# Side-chain changes in a nanobody against RadC

Target, DNA repair protein RadC (possibly a single domain of it): MKTEKYYSKIGELPKNERPRELLFEHGPEYLSDQQLIAIMLGSGTRGNDVMKLSEAVLEIYQKNPVEIIEPDRFCDIDGLGAAKAAQLSAALEFARRRMMPSTKRISSPADAVPLLFHYASCRKEHFLCISLNGAHEVIAVRVVSIGTLNRTLVHPREVFTDPLADTANGIICAHNHPSGNTEPSREDIELTERLREAGILLGINLLDHLIISETGYYSFLENGLL

Starting nanobody, numbered sequentially rather than by an antibody scheme: QVQLVESGGGLVQSGDSLRLSCTASGRVSTLYSMGWYRQAPGKRRELVADIKRGGSTNYADSVKGRFTISRDNTKDTVYLQMNSLKPEDTAVYYCNAKAYFDRERYWGKGTQVTVSS

The predicted pose of the binder on its target:
């Protein structure tokens, strides 16, 4: 891979690997979050290709609460100027207006699944946490970890750190299986029990654990495992 | 917000069978568990059986092998098939439902089951 450049590197990818070409060929759900951000940014800047800028944007979401829309939050990224920050902010605000309200009340797994929809088809496992207040209204939806996970590495401190800061009353955890199979593994069951126990100690109830797919979900509570 | 209506109780002979049903109305989508409790005169109300939305069942030891709980989600109805009834099964049988998050338990008015020797 060449490291010297001054402009966007998307043109250096094979045509069938360029984000826009992949989107037209396979649809938006086929793309990674980084590739989607790359399309929204359009191009790189001098010294920073669009894929590198996209990775930096994605990293902000991994470090901070979801729903970062304010353009000032992107201005700390080297090589991302006011125009591109405005493009991102506008796109994200438009999408937010078309999606579920942030104050959605959750009364059943069916209410929670739409908040997690875009993770259901991901090729990598995403472990997610929904924080809820005492009225069971959504405070935040967060990605806790990404990748094929050793369940012993998803530690309660990683799951509960942000819900504690939210003063959450409860959480719903969730993940997808890249295969689309919603049956829980033994590791999923063991992790759920550890999280339930931690939640009791912290005063933040684990209300359910959902395994999601494009066609349905598995609820630990509905199946007697929680 | 949820109402439970039982039916199917009555007087039967020892060894007979009886089928109870319970239909839920109202905010039934919030229910994750439905089942049956019973209370004999002078005794505490006790679990008989329950069934979760995902199909998982739980039975009291005293009825295992004799009673079967089932659920028809299209009618929001649970059934208790009671076989090989004994006089000690005599009780008022109450339908019970548990909501996902509100921790409320909903109760029917109960239906009398009497098993004569």

All structures and binding effects described here were predicted by computer, not measured.

Trial 1. T30I changed a CDR1 threonine that only grazed target S107. The change was predicted to be helpful, and this design became the incumbent. Isoleucine kept the branched shape but replaced the hydroxyl with hydrocarbon. It touched S107 just as lightly, so the contacts did not explain the gain.

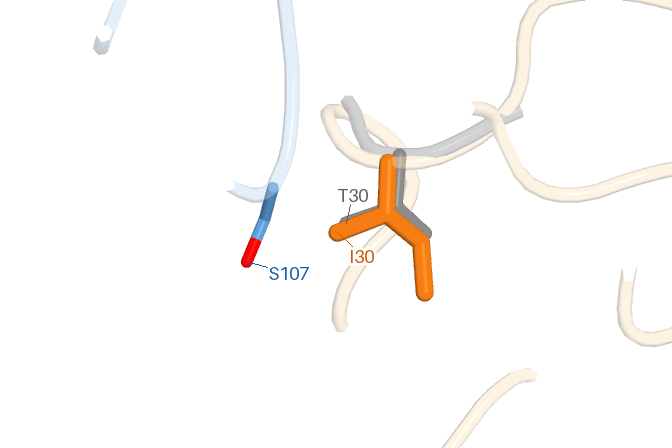
T30I beside target S107, with the old side chain gray, the new one orange and target residues blue. In every panel, a dashed line is a polar contact in that particular model; the text counts only contacts that most of the models share.

Trial 2. D102S and R103K altered CDR3, where D102 rested against target H136 and R103 brushed target L206, L207 and L221. Predicted affinity was higher, and both changes entered the incumbent. S102 only skimmed H136, K103 made no lasting contact, and binder F101 traded H136 for L221. Smaller neighbors may have let that ring settle better, though neither change could be credited alone.

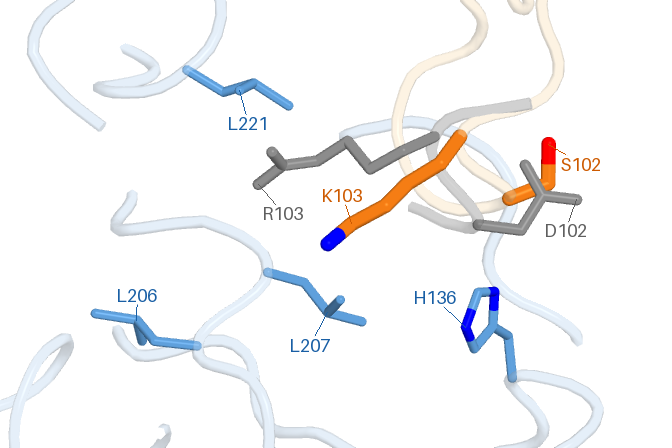
D102S and R103K near target H136, L206, L207 and L221.

Trial 3. K52N and S56H changed CDR2, where K52 lay against target E222 and G224, and S56 against target N223. The pair came out far behind the incumbent in the prediction. No reliable binding arrangement emerged. Asparagine may have been too short to replace the lysine's packing, or histidine too bulky for the serine's place.

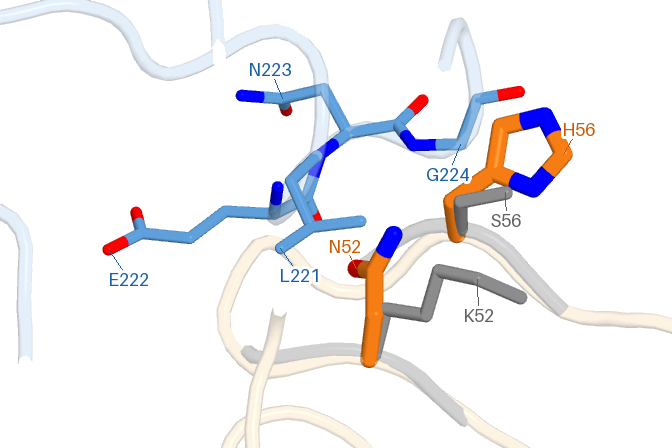
K52N and S56H, overlaid on the incumbent's pose, with target L221, E222, N223 and G224.

Trial 4. G54N and Y100V replaced a CDR2 glycine that formed a backbone-to-backbone hydrogen bond with target E222, and a CDR3 tyrosine that covered target S108, P109, L221 and E222 and also hydrogen-bonded to E222. This was predicted to be very damaging, and the variant could not be placed with confidence. Valine lacked the tyrosine's reach and hydroxyl, while asparagine may have disturbed a backbone shape that suited glycine.

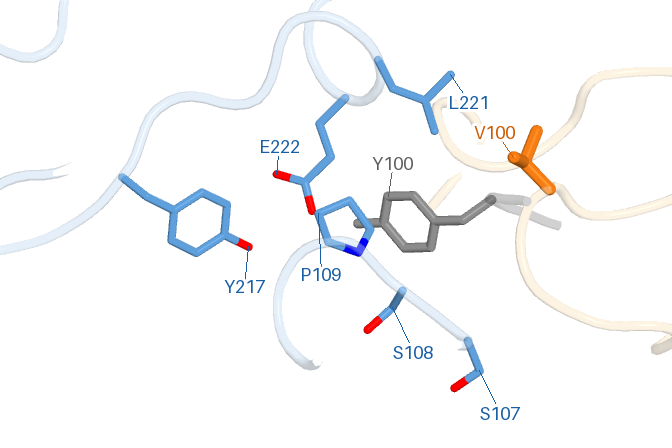
Y100V with target S107, S108, P109, Y217, L221 and E222.

Trial 5. Y32H exchanged the CDR1 tyrosine that leaned on target L221. The variant was expected to be a much weaker binder, and its position on the target was uncertain. This single change showed that position 32 mattered despite its modest contact. Histidine's smaller, more polar ring was probably a poor substitute beside a leucine.

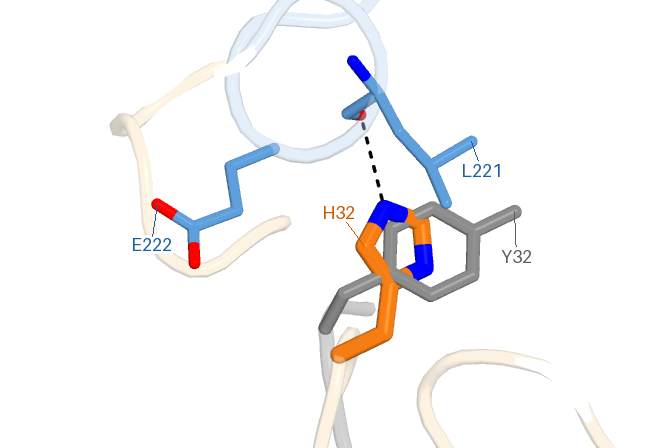
Y32H near target L221 and E222.

Trial 6. S29R and G55Q enlarged two small residues: S29 in CDR1 brushed target S108, and G55 in CDR2 brushed target E222. Predicted affinity was far lower, with no dependable model of the complex. Either long side chain could have crowded the interface edge, or the loop may have needed glycine's flexibility.

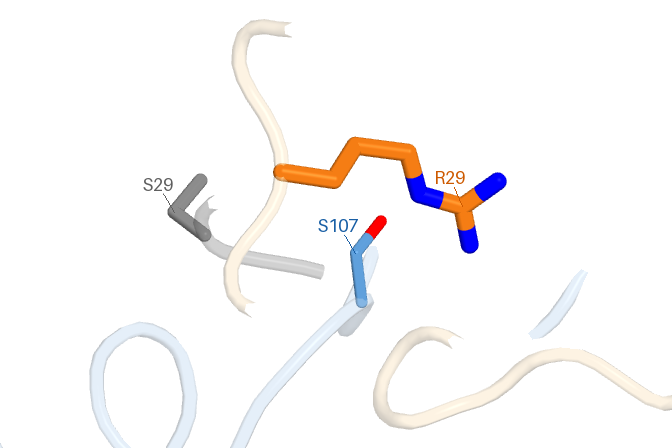
S29R, overlaid on the incumbent's pose, beside target S107.

Trial 7. Y32F removed only the hydroxyl from the tyrosine resting on target L221. The change was predicted to be very harmful. F32 still lay against L221, so the contacts offered no explanation. Together with Y32H, this suggested that an aromatic ring was not enough and that the tyrosine's hydroxyl also contributed, perhaps by supporting the binder's own loops.

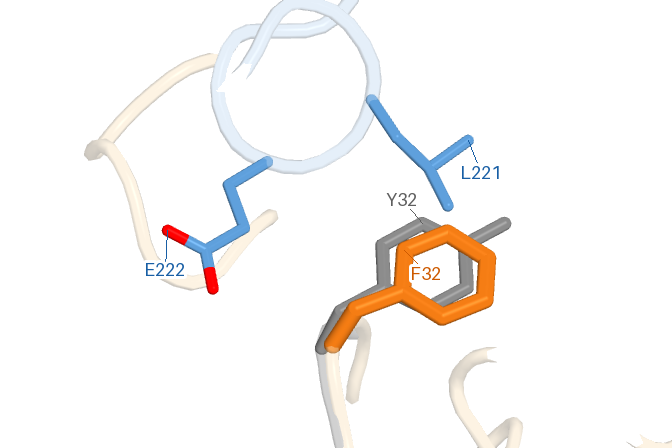
Y32F near target L221 and E222.

Trial 8. G54R and F101S changed the glycine bonded to the backbone of target E222 and the CDR3 phenylalanine nestled among target I106, S107, S108, P109, I172, L207, D208 and L221. In the prediction, the variant fell far behind and had no trustworthy placement. Serine probably left a largely hydrophobic patch uncovered. Arginine could in principle have paired with E222, but may instead have upset the backbone bond.

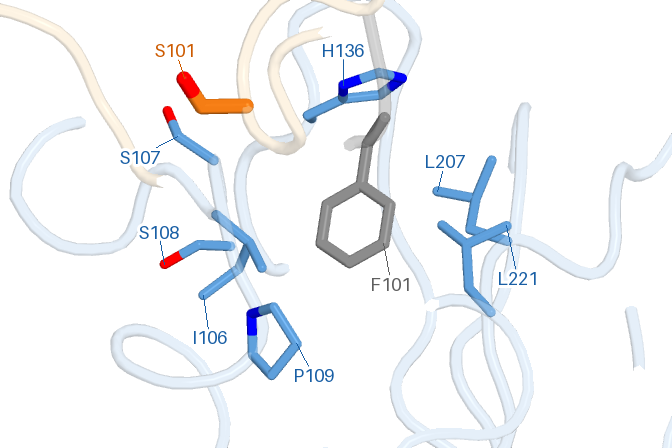
F101S, overlaid on the incumbent's pose, with target I106, S107, S108, P109, H136, L207 and L221.

Trial 9. K52G removed the side chain lying against target E222 and G224. Predicted affinity was lower than the incumbent's. G52 kept only a faint contact with E222, while binder S56 gained a hydrogen bond to the backbone of target N223. That bond apparently could not make up for the lost packing.

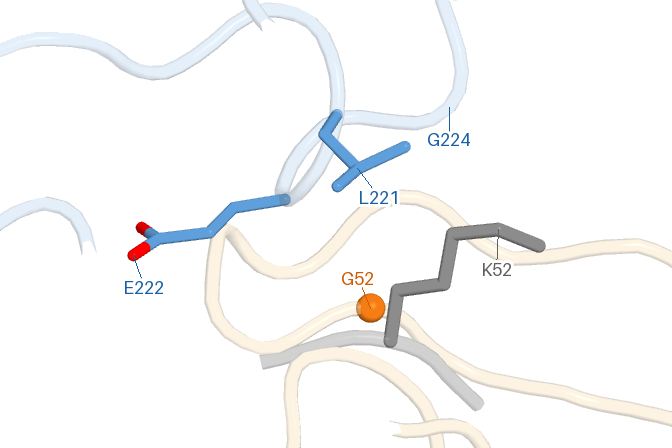
K52G with target L221, E222 and G224.

Trial 10. S29T and G55I put branched side chains at the positions that lightly touched target S108 and E222, respectively. The pair was predicted to be highly damaging, and no convincing complex formed. Threonine was a mild replacement for serine, which cast suspicion on the loss of G55, as in trial 6. Neither position was tested alone, however.

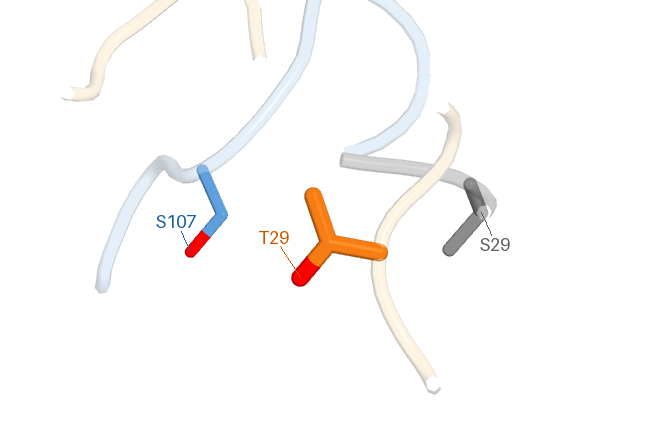
S29T, overlaid on the incumbent's pose, beside target S107.

Trial 11. F101W enlarged the ring on the patch around target I106, I172 and L207, and S102D restored aspartate where serine skimmed target H136. The pair was predicted to be tolerated but brought no clear gain, so the incumbent stayed. W101 kept the old contacts, reached H136 and hydrogen-bonded to the backbone of I106. D102 pressed against H136 and hydrogen-bonded to it. The cost of taking polar groups out of water may have offset these extra contacts.

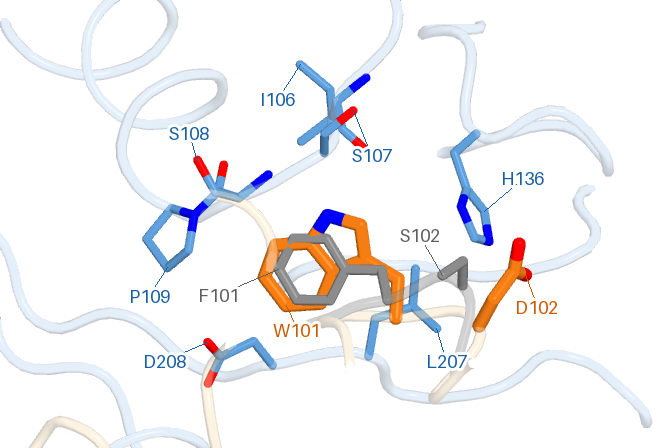
F101W and S102D with target I106, S107, S108, P109, H136, L207 and D208.

Trial 12. K52F replaced the lysine against target E222 and G224, while F101Y added a hydroxyl to the ring on the hydrophobic patch bordering target D208. The combination was predicted to be advantageous and became the incumbent. F52 kept the lysine's contacts, suggesting that bulk mattered more there than charge. Y101 kept the phenylalanine's packing and added a hydrogen bond to D208, whose carboxylate suited a hydroxyl donor. Elsewhere, binder Y32 reached E222 and binder S56 hydrogen-bonded to the backbone of target N223. Either change, or both, could have supplied the gain.

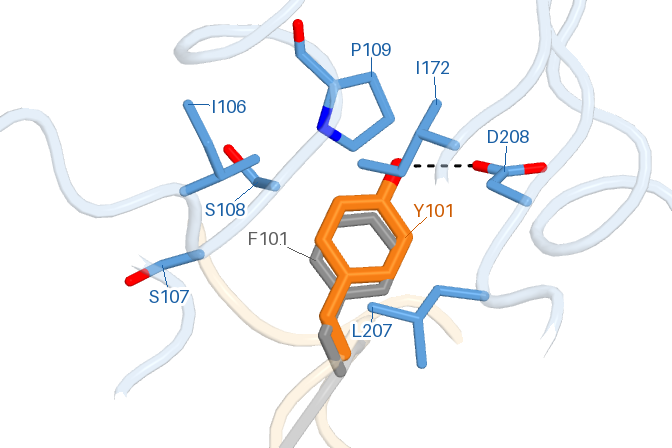
F101Y with target I106, S107, S108, P109, I172, L207 and D208.

Trial 13. I30L and S56N changed the isoleucine grazing target S107 and the serine bonded to the backbone of target N223. Predicted affinity was essentially unchanged, and neither was kept. L30 sat more firmly against S107, and N56 preserved the hydrogen bond. Both replacements apparently did much the same job as their predecessors.

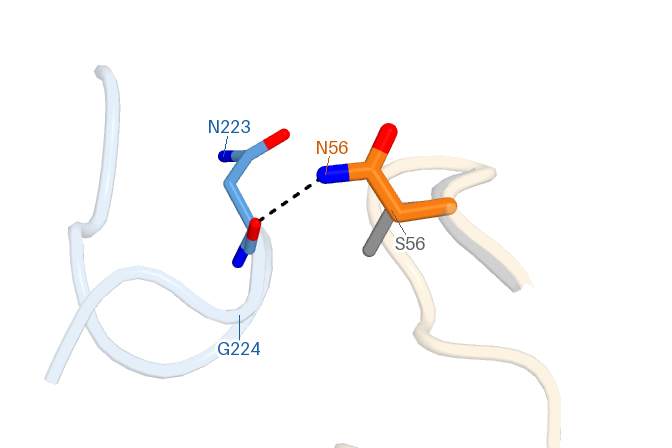
S56N beside target N223 and G224.

Trial 14. Y100Q and Y101N replaced both CDR3 tyrosines, which together covered the surface from target I106 to L221 and hydrogen-bonded to target E222 and D208, respectively. A much weaker binder was expected, and its placement was unreliable. Amides could still have offered hydrogen bonds, so the likelier problem was the loss of the rings' broad packing.

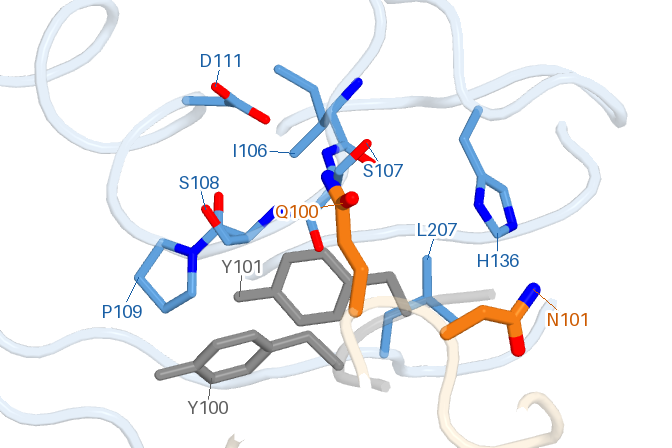
Y100Q and Y101N, overlaid on the incumbent's pose, with target I106, S107, S108, P109, D111, H136 and L207.

Trial 15. R27D reversed the charge of a CDR1 arginine hydrogen-bonded to target S107, and Y100K replaced the tyrosine on target S108, P109, L221 and E222. The pair was predicted to be harmful. D27 had no persistent contact. K100 touched S108 and formed a salt bridge with E222, but lost P109 and L221. Binder Y32 also lost E222, while the backbone of binder Y101 gained a hydrogen bond to target H136. The new polar contacts seemingly did not repay the losses.

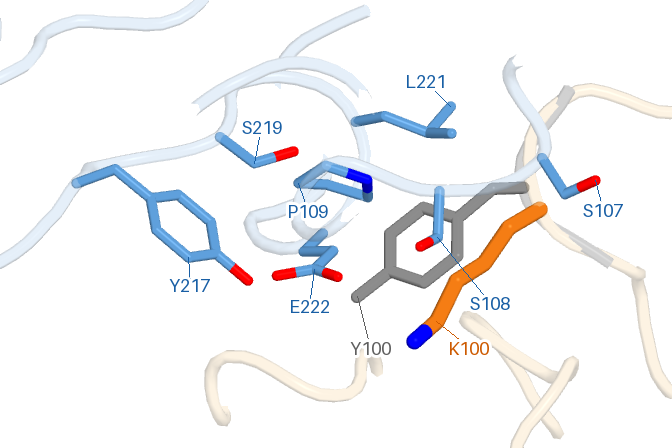
Y100K with target S107, S108, P109, Y217, S219, L221 and E222.

Trial 16. I30L again replaced the residue grazing target S107, this time with N58K at a CDR2 position that had no stable target contact. The changes were predicted to be harmless but no real improvement, and the incumbent stood. L30 only brushed S107. K58 lay against target G224 and hydrogen-bonded to its backbone, while binder Y100 lost contact with target L221. A gain at the rim may have been balanced by a loss nearer the center.

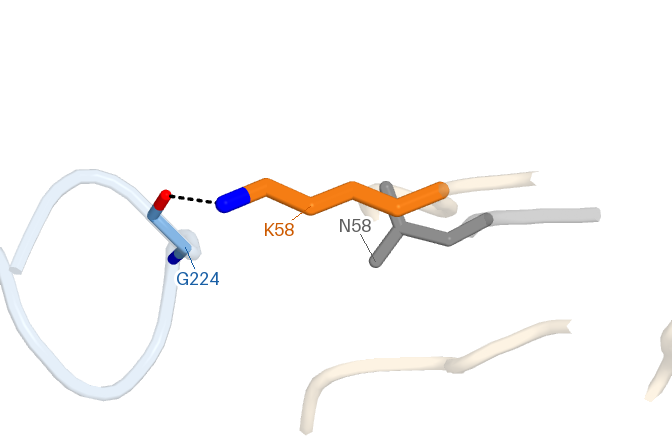
N58K beside target G224.

The best design was the incumbent from trial 12, carrying T30I, K52F, F101Y, D102S and R103K. Its complex was modelled with confidence, and it came out far ahead of the starting nanobody in the prediction.

Final sequence: QVQLVESGGGLVQSGDSLRLSCTASGRVSILYSMGWYRQAPGKRRELVADIFRGGSTNYADSVKGRFTISRDNTKDTVYLQMNSLKPEDTAVYYCNAKAYYSKERYWGKGTQVTVSS

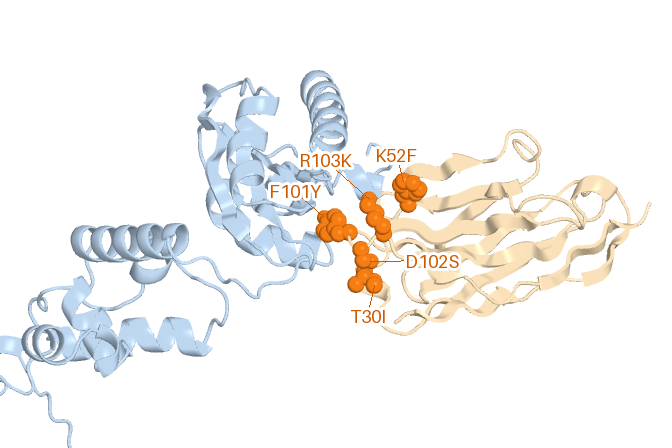
The final complex, with the target pale blue, the binder pale orange and side chains that differ from the start as orange spheres.

On this target, the predictions favored two aromatic residues in CDR3. Binder Y100 covered target P109 and L221 and hydrogen-bonded to E222. Position 101 suited a large ring against target I106, I172 and L207, with tyrosine also bonding to D208. Binder position 32, beside target L221 and E222, called specifically for tyrosine among the rings tried.

Along target E222 to G224, the favored CDR2 had a bulky residue at 52, R53 resting on E222, glycine at 54 for the backbone bond, and serine or asparagine at 56. At the edges, the predictions favored keeping binder R27 for target S107, isoleucine or leucine at 30, and the S102 and K103 pair.

The clearest changes to avoid, each tested alone, were replacing Y32 with histidine or phenylalanine and stripping position 52 to glycine. Paired changes also argued against non-aromatic residues at 100 or 101 and against enlarging G54 or the S29 and G55 pair. Extra hydrogen bonds or a salt bridge did not by themselves ensure higher predicted affinity, and the favored design added its polar contacts while keeping the aromatic packing intact.